The target is the UPF0102 protein HMPREF3293_02274 from Christensenella.

Target sequence: MTDAMRLGKAGENMVCRYVLQKGMKLLARNYRAGKGEVDLIALDGKTVVFIEVKTRSNMNFGTAAEAVGYRKQQILIQTAQRYIAEHRLYDSNIRFDVAEVYPKEGSRLNYIENAFGVN

Starting nanobody sequence: EVQLVESGGGLVQPGGSLTLSCAASGFISSYNIMAWYRQAPGKKRELVAGITYFGIAIYADSVKGRFTISRDNAKNSVYLQMNSLRAEDTAVYYCAAIEGNFITQRTNFDYWGQGTLVTVSS

All structures and binding effects described here are computed, and none has been measured.

Round 1 makes I56S in the binder's CDR2 (numbering is sequential along each chain), and predicted affinity decreases sharply. In the starting design, Ile56 rests against Gln78, Gln81 and Arg82 on a target helix. The serine variant cannot be placed reliably, but its small polar side chain probably covers too little of these residues' hydrocarbon stems.

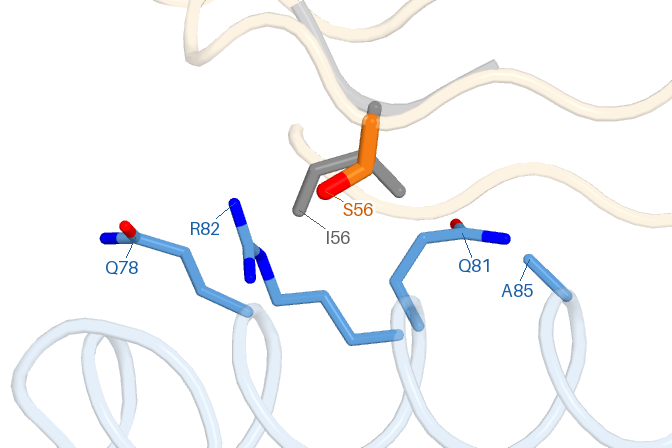
I56S is shown with the old side chain in gray, the new one in orange, and target Gln78, Gln81, Arg82 and Ala85 in blue. These views use one predicted model apiece and draw its polar contacts as dashes; a bond that most other predictions lack is treated as absent in the text.

Round 2, F102L in CDR3, is predicted to be deleterious. The binder's Phe102 sits in a largely hydrophobic patch formed by target Ile77, Ala80, Gln81, Ile84, Ile94 and Val118. Leucine's contacts are uncertain. It keeps the nonpolar character, so the loss suggests that the size or flat shape of the ring matters.

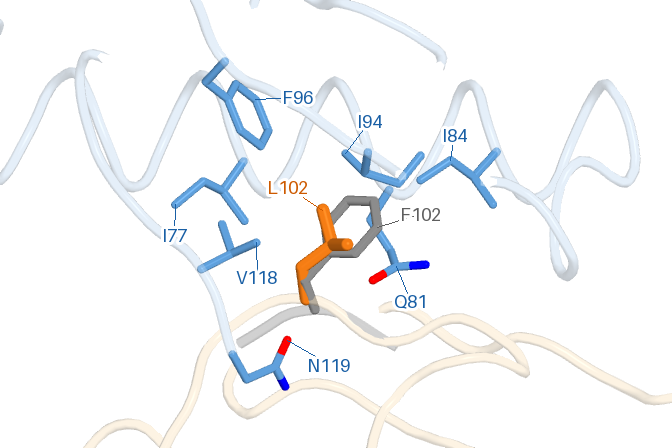
F102L is shown among target residues including Ile77, Ile84, Ile94 and Val118.

In round 3, Q105F in CDR3 is predicted to diminish binding. Binder Gln105 lies against Tyr90 and Asp91 in a target loop and shares a backbone hydrogen bond with Tyr90. A bulky ring may disturb that close approach, although no dependable pose confirms it. The starting design remains the running best.

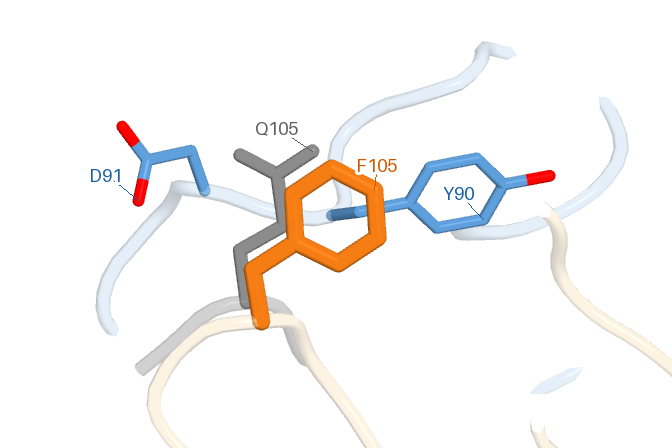
Q105F appears beside target Tyr90 and Asp91.

Round 4 introduces N101R in CDR3, and predicted affinity increases. Asn101 touches target Ile77 and hydrogen-bonds to Gln74 and the backbone of Asn119. Arginine keeps the Ile77 contact, leans on target Val118, and hydrogen-bonds to the backbones of Gly117 and Val118, including a main-chain pairing with the latter. Binder Tyr31 also gains hydrogen bonds to target Tyr70 and Gln74. A long stem tipped with hydrogen-bond donors plausibly suits this mix of nonpolar side chains and accessible backbone. N101R is carried forward.

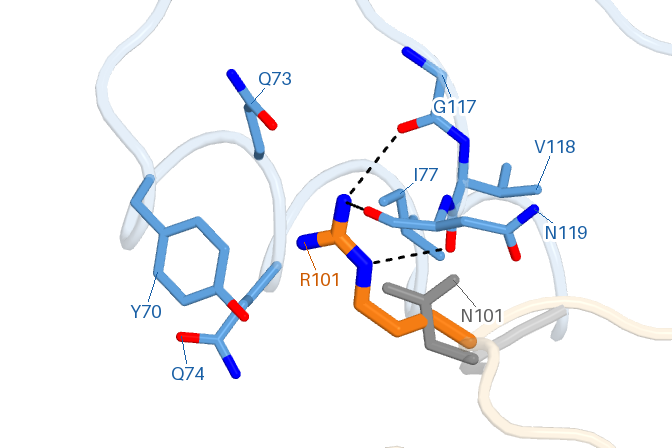
N101R is drawn with target residues including Gln74, Ile77, Gly117, Val118 and Asn119.

The round 5 substitution, F54I in CDR2, is inferior to the running best by the score. Both side chains touch target Gln78, but in the variant binder Ile56 loses contact with that residue, and binder Arg101 no longer rests on target Val118. Exchanging a flat ring for a branched chain may alter how the nanobody sits.

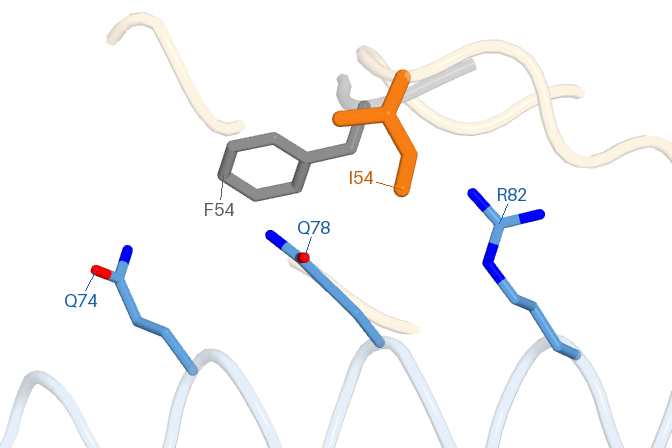
F54I is shown near target Gln74, Gln78 and Arg82.

Round 6 tries I58V in CDR2, which is predicted to be strongly deleterious. Binder Ile58 spans target Ala85 on the helix and Tyr90 in the following loop. Valine is only one carbon smaller, yet the variant has no trustworthy pose, which suggests that this contact needs isoleucine's full reach.

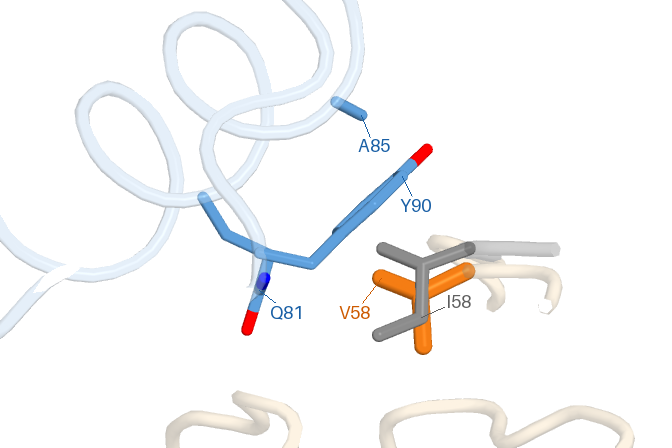
I58V appears with target Gln81, Ala85 and Tyr90.

With F102N in round 7, predicted affinity decreases steeply. Where the variant would sit is unclear, but a small amide is a poor chemical match for the patch around target Ile77, Ile84 and Ile94 that the ring occupies. Together with F102L, this points to a need for both bulk and hydrophobicity.

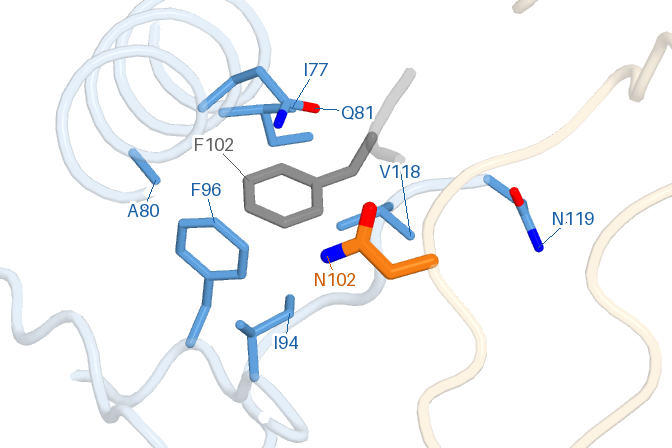
F102N is laid onto the earlier design's pose, among target residues including Ile77, Ala80, Ile94 and Val118.

Round 8, I56T, is predicted to diminish binding greatly. Threonine branches as isoleucine does, but is shorter and carries a hydroxyl. Its contacts cannot be assigned with confidence, and branching alone seems insufficient to replace isoleucine against target Gln78, Gln81 and Arg82.

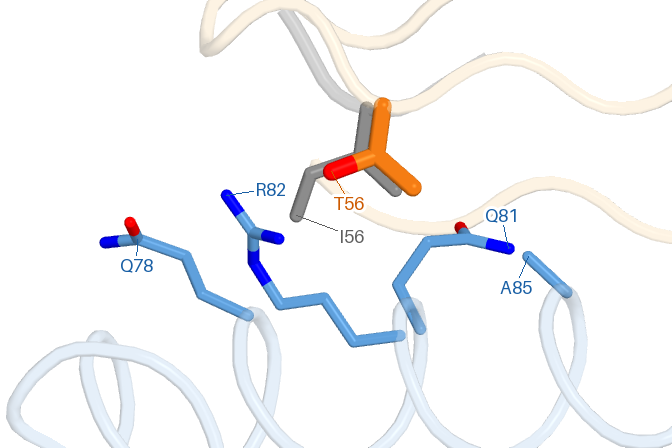
I56T is shown against target Gln78, Gln81, Arg82 and Ala85.

In round 9, R101L is inferior by the score. Leucine still touches target Ile77, and its backbone hydrogen-bonds to Asn119, but arginine's bonds to target Gly117 and Val118 are gone. Elsewhere, binder Tyr31 loses its hydrogen bond and packing with target Tyr70, and binder Thr104 loses contact with target Tyr90. Nonpolar contact appears to be only part of what Arg101 contributes, and the running best keeps it.

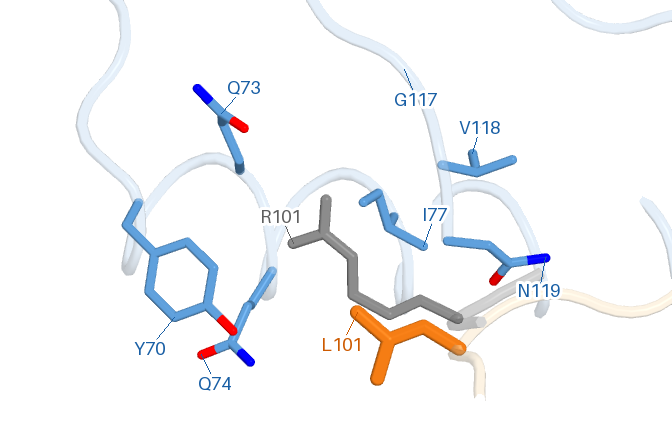
R101L is drawn with target residues including Tyr70, Ile77, Gly117, Val118 and Asn119.

Round 10 makes G100P in CDR3, and predicted affinity decreases by a wide margin. Binder Gly100 only grazes target Val118 and Asn119, so its contacts hardly explain the result, and the variant's placement is unresolved. Proline restricts the backbone and may distort the loop that presents Arg101 and Phe102.

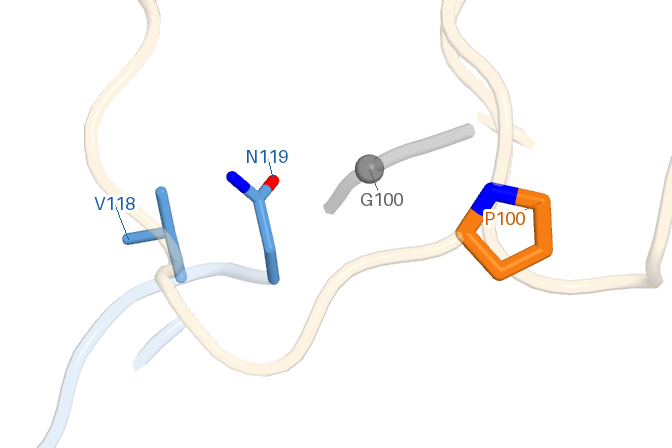
G100P is superimposed on the earlier design's pose beside target Val118 and Asn119.

Y31N in CDR1, the round 11 substitution, is predicted to boost binding. Tyrosine both hydrogen-bonds to and presses against target Tyr70 and Gln74, while asparagine keeps the hydrogen bonds without the packing. A compact polar group therefore seems sufficient, although the contacts do not show why it does better. The running best now carries Y31N+N101R.

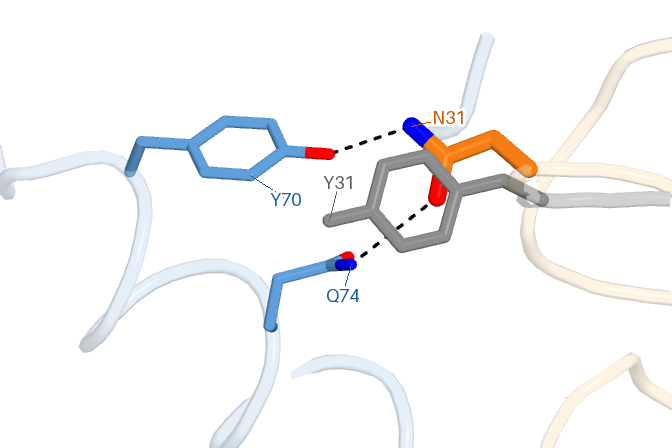
Y31N appears next to target Tyr70 and Gln74.

Round 12, F54G, is predicted to be deleterious. Removing the ring removes its packing against target Gln78, and glycine makes no lasting contact in its place. Since isoleucine also falls short while still touching Gln78, the broad aromatic face may be what counts here.

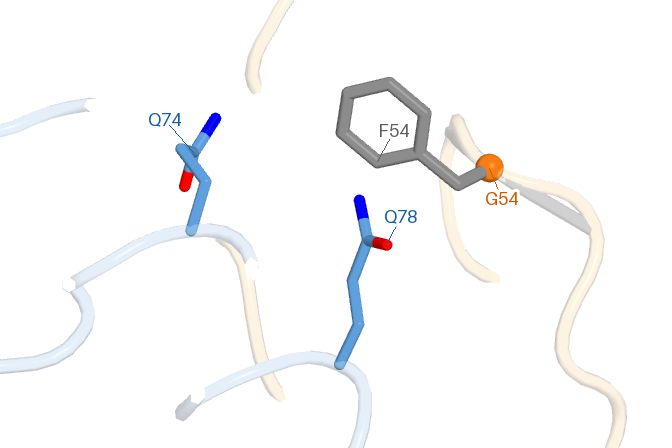
F54G is shown with target Gln74 and Gln78.

In round 13, I56L is far inferior by the score. Leucine matches isoleucine in size and hydrophobicity but branches farther from the backbone, and no reliable pose emerges. Taken with serine and threonine, it suggests that the surface formed by target Gln78, Gln81 and Arg82 selects for shape as well as nonpolar bulk.

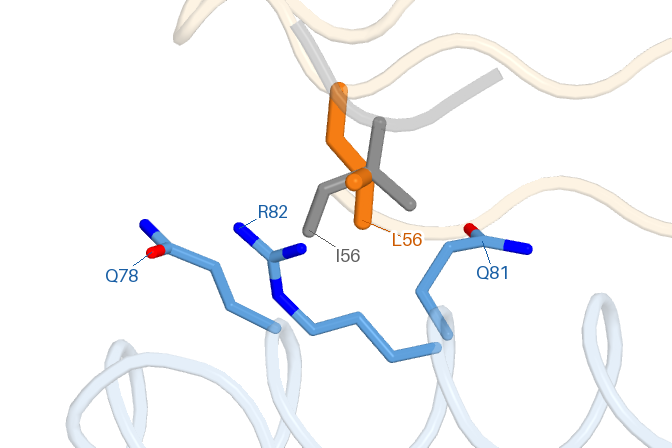
I56L is drawn alongside target Gln78, Gln81 and Arg82.

Round 14 tries G100M, which is predicted to diminish binding severely. Glycine lies at the edge of contact with target Val118 and Asn119, and the methionine variant's arrangement is uncertain. Because a flexible side chain fares badly just as proline does, the position may lack room or need a backbone conformation that favors glycine.

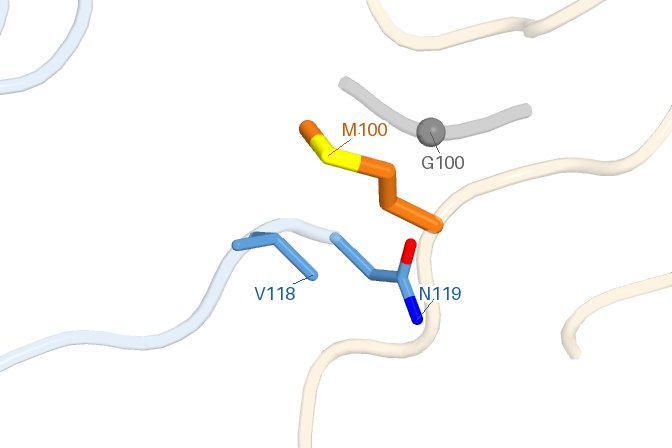
G100M is overlaid on the earlier design's pose near target Val118 and Asn119.

With I98K in CDR3 in round 15, predicted affinity increases. Binder Ile98 has no consistent contact with the target, and lysine only brushes target Asn119, too little to explain the gain. A charged side chain may simply suit these surroundings better than a hydrophobic one. I98K is kept.

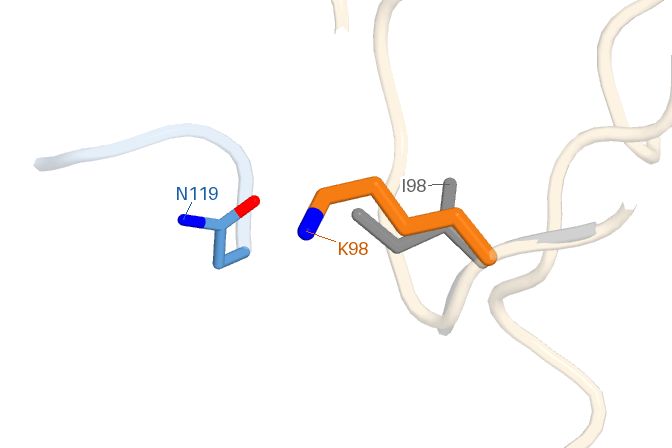
I98K is shown with target Asn119.

The best design overall is Y31N+I98K+N101R, which is far superior to the start by the score and has a confidently predicted interface.

Final nanobody sequence: EVQLVESGGGLVQPGGSLTLSCAASGFISSNNIMAWYRQAPGKKRELVAGITYFGIAIYADSVKGRFTISRDNAKNSVYLQMNSLRAEDTAVYYCAAKEGRFITQRTNFDYWGQGTLVTVSS

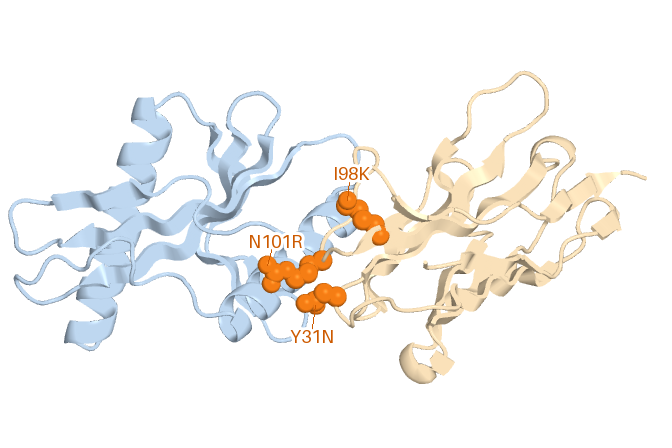
The whole final complex shows the target in pale blue and the binder in pale orange, with side chains that differ from the start as orange spheres.

The predictions favor a binder whose CDR3 places Phe102 in the hydrophobic patch around target Ile77, Ile84, Ile94 and Val118. Beside it they prefer arginine at 101 to asparagine or leucine. In the final model, this arginine links target Gln73, Gln74 and Ile77 with the backbone of Gly117 and Val118. Along the target helix, they favor closely fitted nonpolar side chains from CDR2: Phe54 on Gln78, Ile56 across Gln78, Gln81 and Arg82, and Ile58 between Ala85 and Tyr90. Polar residues are preferred at binder positions 31, where asparagine bonds to target Tyr70 and Gln74, and 98, where the reason for lysine's advantage is unclear.

On the target loop, binder Gln105 pairs its backbone with Tyr90 and is favored over phenylalanine. Binder Asp61 and Arg106 form modelled salt bridges with target Arg88 and Asp91, respectively, though no round tests them.

The largest predicted penalties, and so the main things to avoid, come from replacing binder Gly100, reshaping Ile56, shortening Ile58 or putting a small polar residue at 102. Losing the ring at 54, or trading the one at 102 for leucine, is also disfavored. Even a conservative substitution should not be assumed safe at the two CDR2 isoleucines that were tested.